Biochemist: The target is an AAA domain-containing protein from Prevotella amnii, possibly just one domain of it: MLLTYQNIDGLTRTGVYISAILAGTLVAERLQTEQTLGLDVTANPKGMAVLHYDTEQSEAQLQENLGKTLRRAGVESVPQFYHSLYLASLSRKDRLKIIRESMALFHHRHGGIHLVVIDGIADLIL

The starting binder is a nanobody, numbered sequentially along its chain: DVQLVESGGGLVQPGGSLRLSCAASESIFSINLLAWYRQGPGEQRELVAVIFRNGLIVYADSVKGRFTISRDNAKNMVYLLMSNLRPEDTAVYYCNRGKRKPWGQGTQVTVSS

Co-folded model of the target and the binder:
């Protein structure tokens, strides 16, 4: 599944829903919808790759958001199948290359891809 | 801000090897990506290799199989091992957190017979 978004209105409401979706993908058994803001999120019992590419936020903001996601999922540490890549400081060409190569690598390593989130998709098309 | 200082450049014959070093002024453990770039005479600066905190490594096609990037978090060092060097690898090499200004002084690598 591919999820992309852009913060159009300057609010973080979309980011909270992204965190809820990510949280649901970090666990083997489906979270109750109250834990995921009413969303019915498909759990990840096979531990397939969950890839989060961010082209807009700072490294510090990514770390803070990851903490919120882990608390929502009720897990104490980042699963081995979850990969967050900060790409904001790279050129568009380099971002695309890294996304393609990392998707291939993590698909192979984790037996498939469960979710891809591209945060700031507009920065890929310039 | 983390300061990154490049060293280890020099003159080498084609087919030779050279190891570049990048010393960080503070811990690199939490830095998501670290990269080597290069700029040849009259050319734009280009990405050579990148290493992410999670261990992902990506190389430019022109250096894949010849160059190896690594990071030593305990020593706050990033390395670029260059093997089978060619004249077209001649450039100033820069270490960076991904095209972030200001760039360091770089280290000159010259491949010439």
């Amino acid at each position: 599944m591919l999820l992309t978004y852009q913060n159009i209105d300057g609010l973080t409401r979309t980011g909270v829903y992204i965190s809820a979706i990510l949280a649901g993908t970090l666990v083997a058994e489906r979270l109750q919808t109250e834990q995921t803001l009413g969303l019915d999120v498909t759990a990840n019992p096979k531990g397939m790759a969950v890839l989060h590419y961010d082209t807009e936020q700072s490294e510090a903001q990514l770390q803070e958001n990851l903490g919120k996601t882990l608390r929502r999922a009720g897990v104490e540490s980042v699963p081995q199948f979850y990969h967050s890549l900060y790409l904001a400081s790279l050129s568009r060409k380099d971002r695309l290359k890294i996304i393609r190569e990392s998707m291939a690598l993590f698909h192979h390593r984790h037996g498939g891809i469960h979710l891809v989130v591209i945060d700031g998709i507009a920065d890929l098309i310039l | 801000d983390v300061q990154l200082v490049e060293s280890g450049g020099g003159l080498v014959q084609p087919g030779g090897s050279l190891r570049l070093s990048c010393a960080a002024s503070e811990s690199i453990f939490s830095i998501n990506l670290l990269a080597w770039y290069r700029q040849g005479p009259g050319e734009q600066r280009e990405l050579v290799a990148v290493i992410f905190r999670n261990g992902l490594i990506v190389y430019a096609d022109s250096v894949k199989g010849r160059f190896t990037i690594s990071r030593d978090n305990a020593k706050n060092m990033v390395y670029l091992l260059m093997s089978n060097l060619r004249p077209e690898d001649t450039a100033v090499y820069y270490c960076n957190r991904g095209k972030r200004k200001p760039w360091g002084q770089g280290t000159q690598v010259t491949v010439s017979s």

Structural biologist: All structures and binding effects discussed here are computed predictions, and none is a measurement.

Biochemist: The first candidate combines V58L in the binder's CDR2 with G98N in CDR3. How does it compare with the start?

Structural biologist: It is a predicted loss. Binder V58 lies against K97 and I98 on a target helix; leucine keeps I98 but trades K97 for E101. Binder G98 only grazes the target loop at S89 and L90, whereas asparagine rests against S89. Elsewhere, binder Y37 and K99 gain contacts with that loop, while binder L56 loses target S102. Neither substitution can be blamed individually, and the start remains the parent sequence.

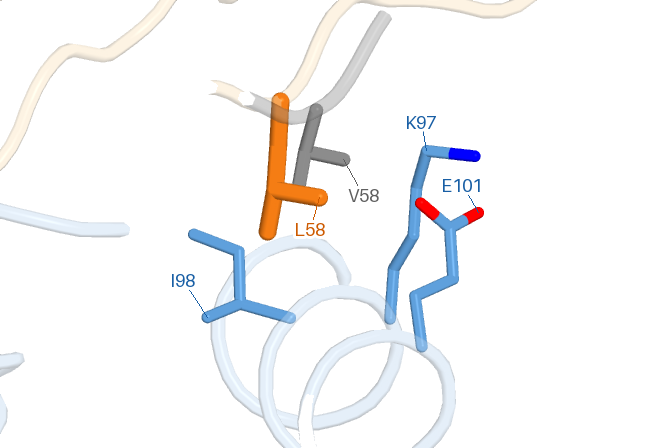
V58L near target K97, I98 and E101, with the old side chain in gray, the new one in orange and target residues in blue. In every panel, a dashed line is a polar contact in that particular model; some don't hold up in repeat predictions, and the text doesn't count them.

Biochemist: What does G98W do on its own?

Structural biologist: Predicted binding is greatly reduced. Glycine sits beside target S89 and L90, and with tryptophan there the complex cannot be modelled reliably. The large ring may not fit, or CDR3 may need the backbone freedom of glycine.

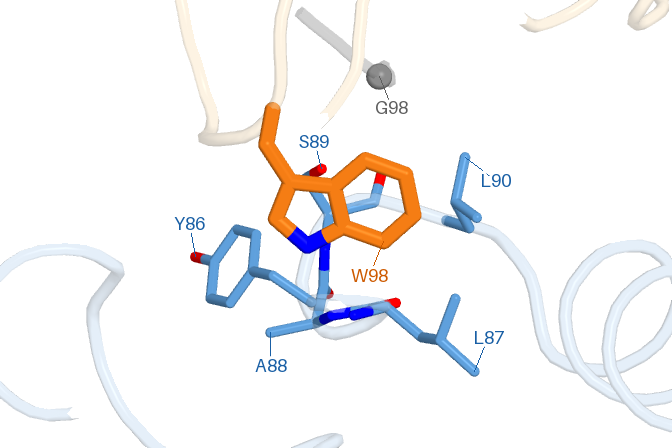
G98W laid onto the parent's pose, beside target residues Y86 to L90.

Biochemist: And N54Y, in CDR2?

Structural biologist: That ranks far worse. Binder N54 hydrogen-bonds to H83 on a target strand, and the tyrosine candidate has no dependable binding geometry. Tyrosine can form hydrogen bonds too, but its hydroxyl lies much farther from the backbone, probably too far out for this partner.

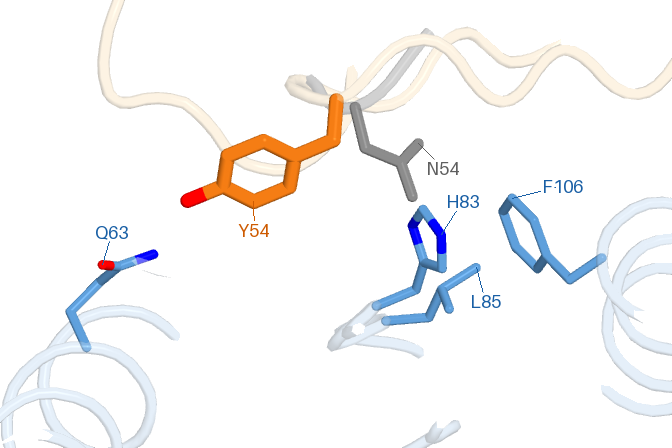
N54Y with target Q63, H83, L85 and F106.

Biochemist: How does the CDR2 pair F52L and V58R fare?

Structural biologist: The predicted effect is strongly negative. In the parent sequence, binder F52 covers the hydrophobic target residues L85, L87 and I98, and binder V58 meets K97 and I98. No trustworthy arrangement emerges for the candidate. Leucine may underfill the patch, or arginine may be repelled by target K97, but the pair cannot separate these possibilities.

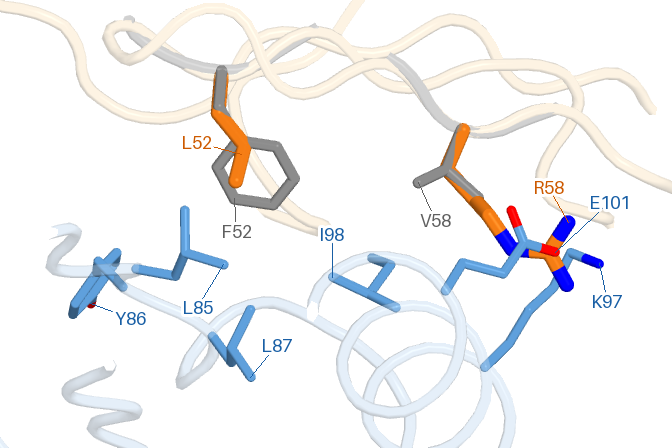
F52L and V58R laid onto the parent's pose, near target L85, L87, K97 and I98.

Biochemist: R100E reverses a charge in CDR3. What follows?

Structural biologist: Predicted binding is essentially unchanged. Binder R100 only brushes target S89 here, and glutamate makes no lasting contact, although binder K99 now settles against S89. The arginine seems to contribute little in this background. The parent sequence is still the start.

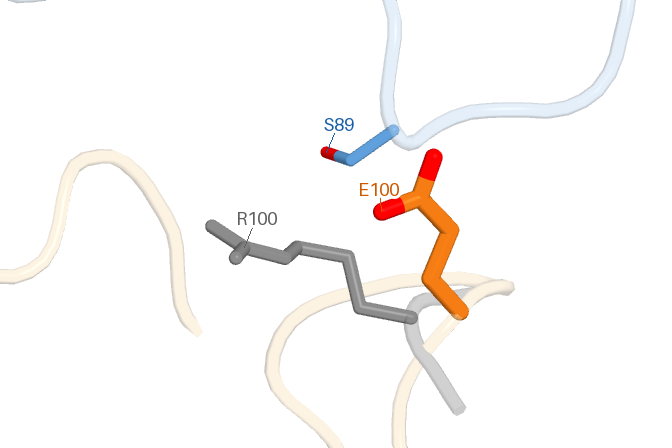
R100E near target S89.

Biochemist: What about N54L?

Structural biologist: It brings a large predicted loss, and the binder's placement becomes uncertain. Leucine is close to asparagine in size but cannot hydrogen-bond to target H83. Taken with the tyrosine result, this suggests that the position needs a side chain that is both short and polar.

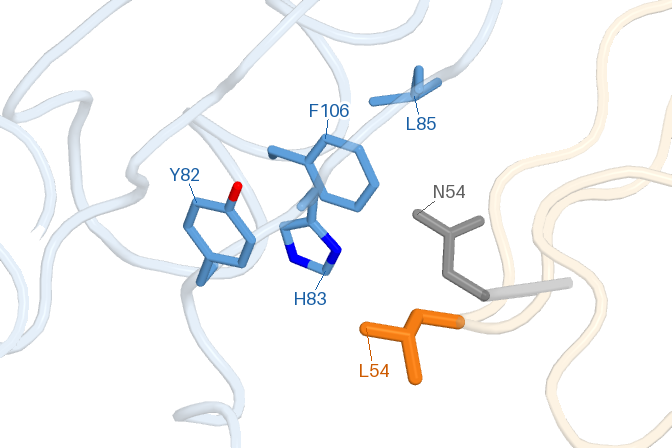
N54L with target Y82, H83, L85 and F106.

Biochemist: Does I31V, in CDR1, make a difference?

Structural biologist: It ranks about level with the parent sequence and is not kept. Isoleucine and valine both just skim target E59, so the missing methyl group presumably has little to do at the interface.

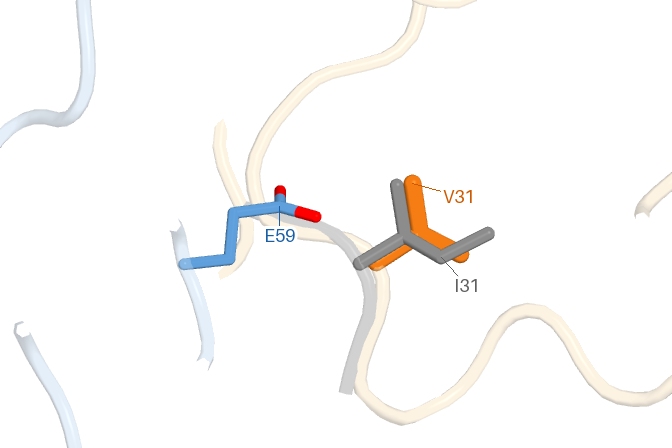
I31V beside target E59.

Biochemist: How does G98I turn out?

Structural biologist: Predicted binding drops sharply. Where glycine fits next to target S89 and L90, the branched isoleucine leaves no credible model of the complex. Every replacement tried here, including asparagine as part of a pair, ranks worse, which points to a need for minimal bulk or a flexible backbone.

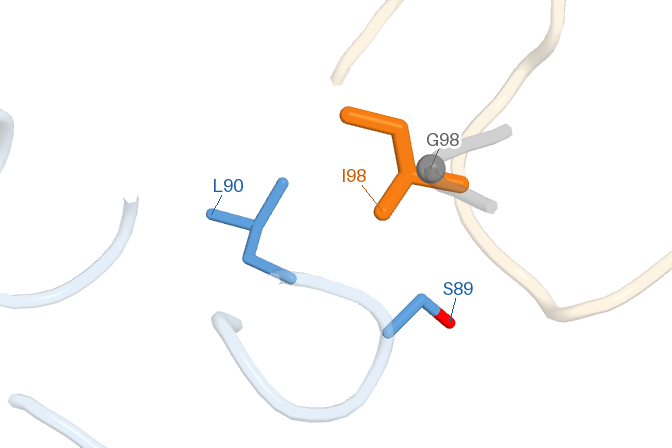
G98I beside target S89 and L90.

Biochemist: What happens with L56F, in CDR2?

Structural biologist: This is a predicted gain. Leucine touches target L85 and S102. Phenylalanine keeps both and extends to E101, L105 and F106 along the helix, while binder V58 also picks up E101. The broad ring probably buries more of the largely hydrophobic surface between strand and helix. The L56F candidate becomes the parent sequence.

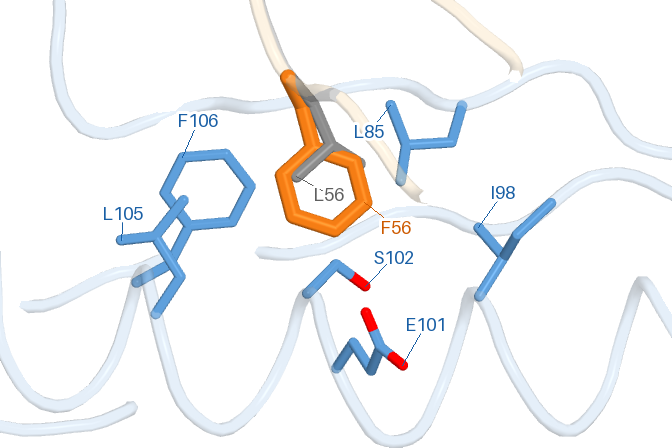
L56F with target L85, I98, E101, S102, L105 and F106.

Biochemist: On that background, what does N32E in CDR1 do?

Structural biologist: Predicted binding is improved. Binder N32 lies against target E59 and Y86, hydrogen-bonding through its own backbone to E59 and to the target backbone at S84 and Y86. Glutamate gives up the S84 and Y86 bonds but keeps the rest, reaches L62 and Q63, and hydrogen-bonds to Q63. The backbone of binder S30 also bonds to Q63, and binder L33 gains target Y86. The longer reach along this helix apparently outweighs placing an acid near target E59. N32E joins L56F in the parent sequence.

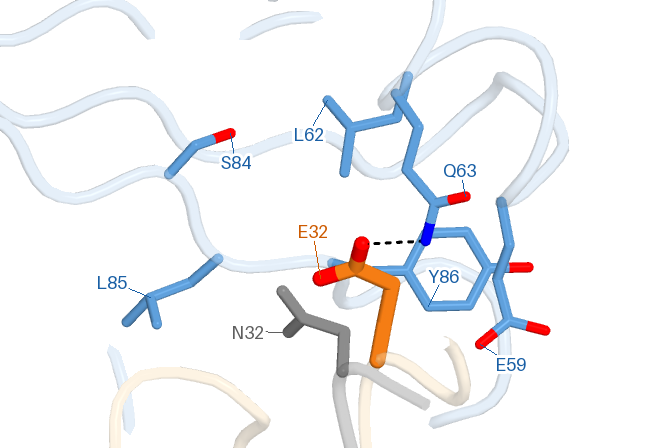
N32E with target E59, L62, Q63, S84, L85 and Y86.

Biochemist: And R100Q, back in CDR3?

Structural biologist: The predicted effect is negative. In the current parent sequence, binder R100 is more engaged than at the start, with a salt bridge to target E59, a hydrogen bond to Y86 and contact with S89. The shorter, neutral glutamine retains only S89. Losing those polar interactions plausibly explains the cost, and their absence earlier would explain why R100E was tolerated then.

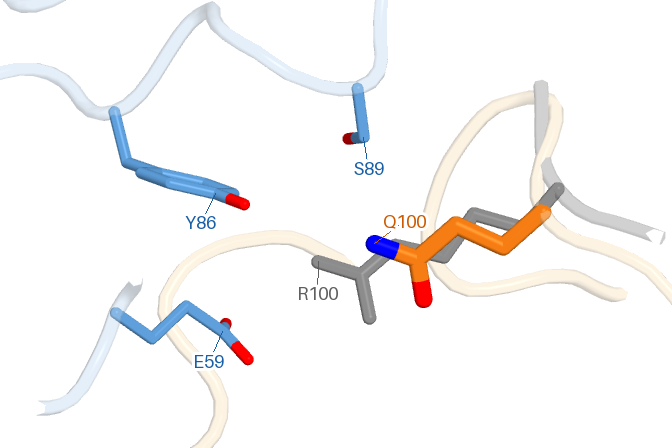
R100Q with target E59, Y86 and S89.

Biochemist: What comes of pairing L33K in CDR1 with R100E?

Structural biologist: Together they rank better. Lysine preserves the contacts of binder L33 with target Y86 and L90, presumably through its hydrocarbon stem, and adds a hydrogen bond to the target backbone at A88. Binder L47 gains L90 as well. Binder E100 gives up the arginine's interactions and only grazes target S58, while binder R97 and K99 lose their backbone hydrogen bonds with target S89.

Biochemist: Can the predicted gain be assigned to either substitution?

Structural biologist: No. The lysine's new bond is a tempting explanation, but L33K is never tried alone, and R100E alone was neutral in a different background. The contacts do not fully explain why losing the arginine is acceptable here when R100Q ranks worse. Both substitutions enter the parent sequence.

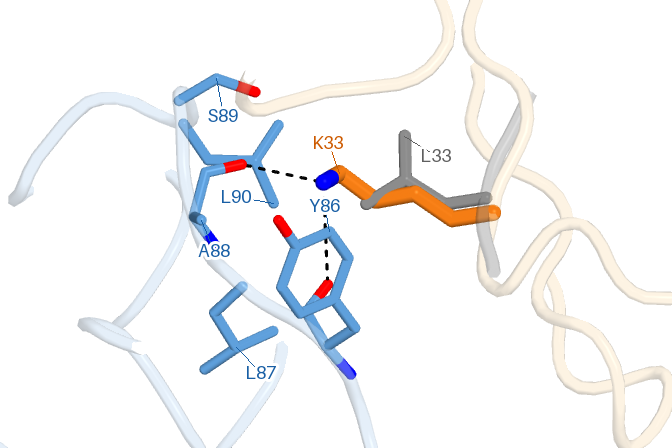
L33K beside target Y86, L87, A88, S89 and L90.

Biochemist: What is the effect of K101S, in CDR3?

Structural biologist: There is no appreciable predicted change. Neither lysine nor serine holds a persistent contact with the target. Binder K99 gains a backbone hydrogen bond to target S89, without evident benefit, and the substitution is not carried forward.

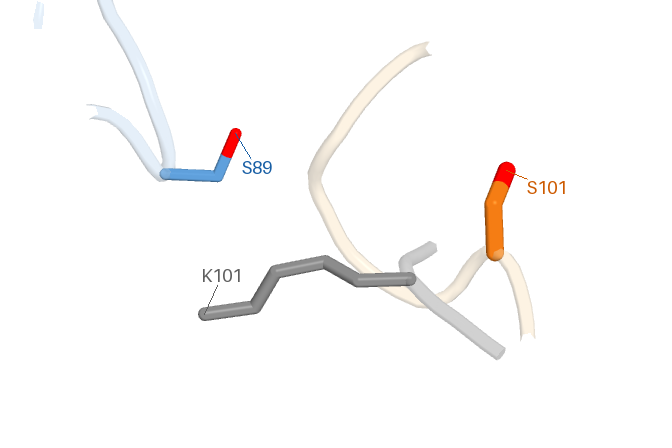
K101S with target S89.

Biochemist: And Y59L, in CDR2?

Structural biologist: The ranking hardly moves, so the tyrosine stays. Both side chains have only a marginal contact with target K97, which suggests that the interface makes little use of this ring or its hydroxyl.

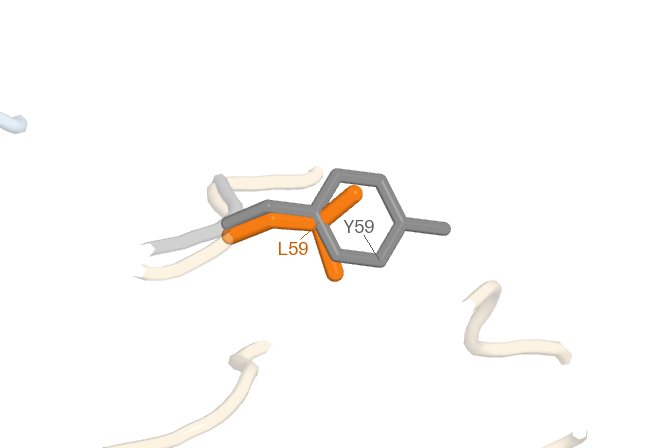
Y59L, with no target residue close enough to be drawn.

Biochemist: I31F puts a ring in CDR1. How does that rank?

Structural biologist: About the same as the parent sequence, which keeps its isoleucine. Phenylalanine, like isoleucine and valine, merely brushes target E59. Extra bulk seems to achieve little when there is no surface for it to cover.

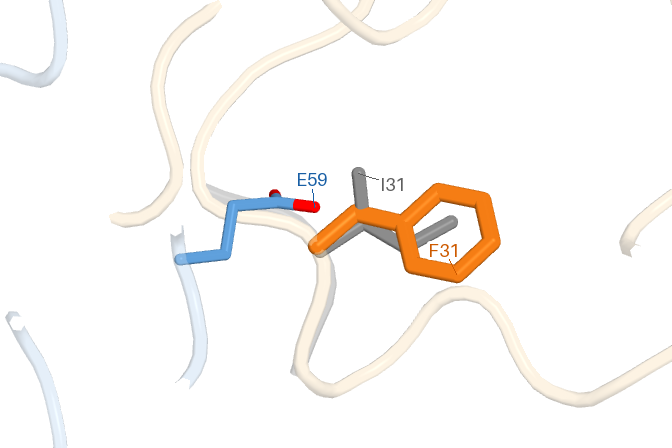
I31F beside target E59.

Biochemist: What about F52M, in CDR2?

Structural biologist: Predicted binding is reduced. Methionine still meets target L85 and I98 but loses L87, and a new contact between binder F56 and target I98 does not make up for it. A flat aromatic ring probably spans this patch better than a slim, flexible chain. That would also fit the earlier result with F52L, although V58R accompanied it.

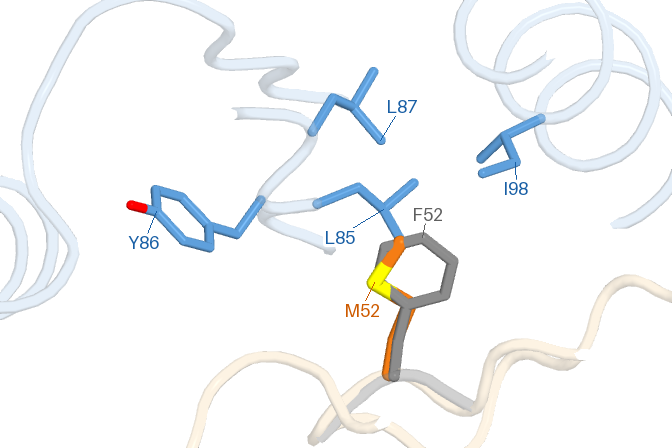
F52M with target L85, Y86, L87 and I98.

Biochemist: How does N54D compare?

Structural biologist: The predicted effect is neutral. Aspartate has nearly the same shape as asparagine and preserves the hydrogen bond to target H83. Given the leucine and tyrosine results, a short hydrogen-bonding group appears to matter more than its charge. The parent sequence retains N54.

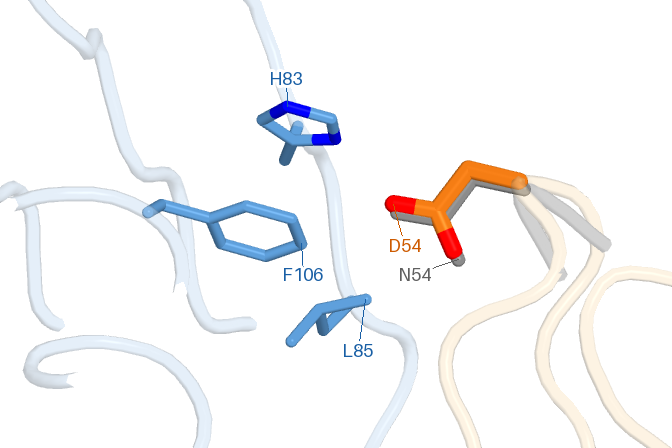
N54D with target H83, L85 and F106.

Biochemist: And F56S, also in CDR2?

Structural biologist: The predicted loss is large. Binder F56 spreads across target L85, E101, S102, L105 and F106, and with serine the binder no longer takes up a well-defined position. A small polar side chain probably leaves that surface uncovered. The predicted order here, phenylalanine above leucine and serine far behind, follows hydrophobic size.

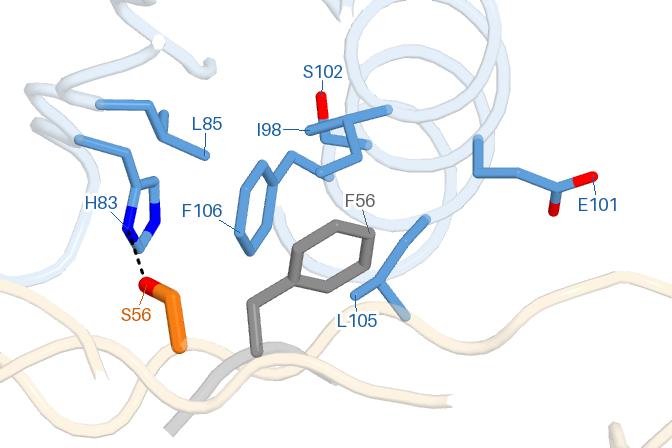
F56S with target H83, L85, I98, E101, S102, L105 and F106.

Biochemist: Which design comes out best overall?

Structural biologist: The one carrying N32E, L33K, L56F and R100E. It ranks far better than the start in predicted binding, and its interface is modelled with confidence.

Its sequence is: DVQLVESGGGLVQPGGSLRLSCAASESIFSIEKLAWYRQGPGEQRELVAVIFRNGFIVYADSVKGRFTISRDNAKNMVYLLMSNLRPEDTAVYYCNRGKEKPWGQGTQVTVSS

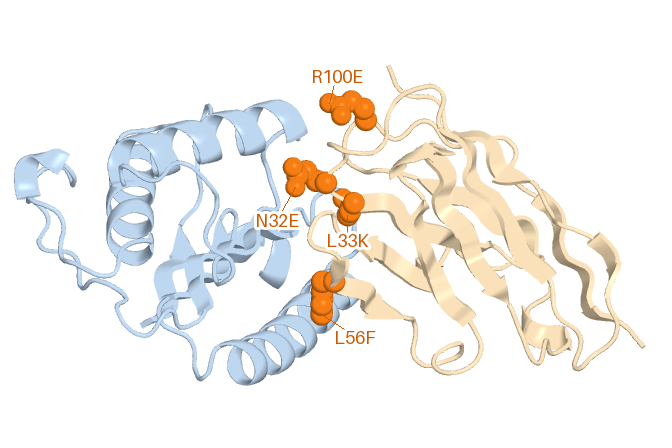
The whole final complex, with the target in pale blue, the binder in pale orange and the side chains that differ from the start as orange spheres.

Biochemist: So what does this target want from a binder?

Structural biologist: The predictions favor a hydrophobic core with well-placed polar groups around it. In CDR2, they favor aromatic rings at binder positions 52 and 56, with F52 over target L85, L87 and I98, and F56 reaching from L85 to L105 and F106. Between them, position 54 suits a short partner for target H83, either asparagine or aspartate.

In CDR1, they favor glutamate at 32, long enough to reach target L62 and Q63. Lysine at 33 lies against target Y86 and L90 and bonds to the A88 backbone, though its support comes only from the pairing with R100E. The modelled interface also includes binder L47 against target L90 and D94, binder V58 against K97 and I98, and salt bridges from binder D61 to target K97 and from binder R97 to target E59. None of those binder residues is varied alone, so their individual importance is uncertain.

The predictions argue against replacing binder G98, giving up the rings at 52 or 56, or putting a bulky or nonpolar residue at 54. Binder positions 31, 59 and 101 tolerate the substitutions tried but show no predicted gain, and the best choice at 100 appears to depend on the surrounding sequence.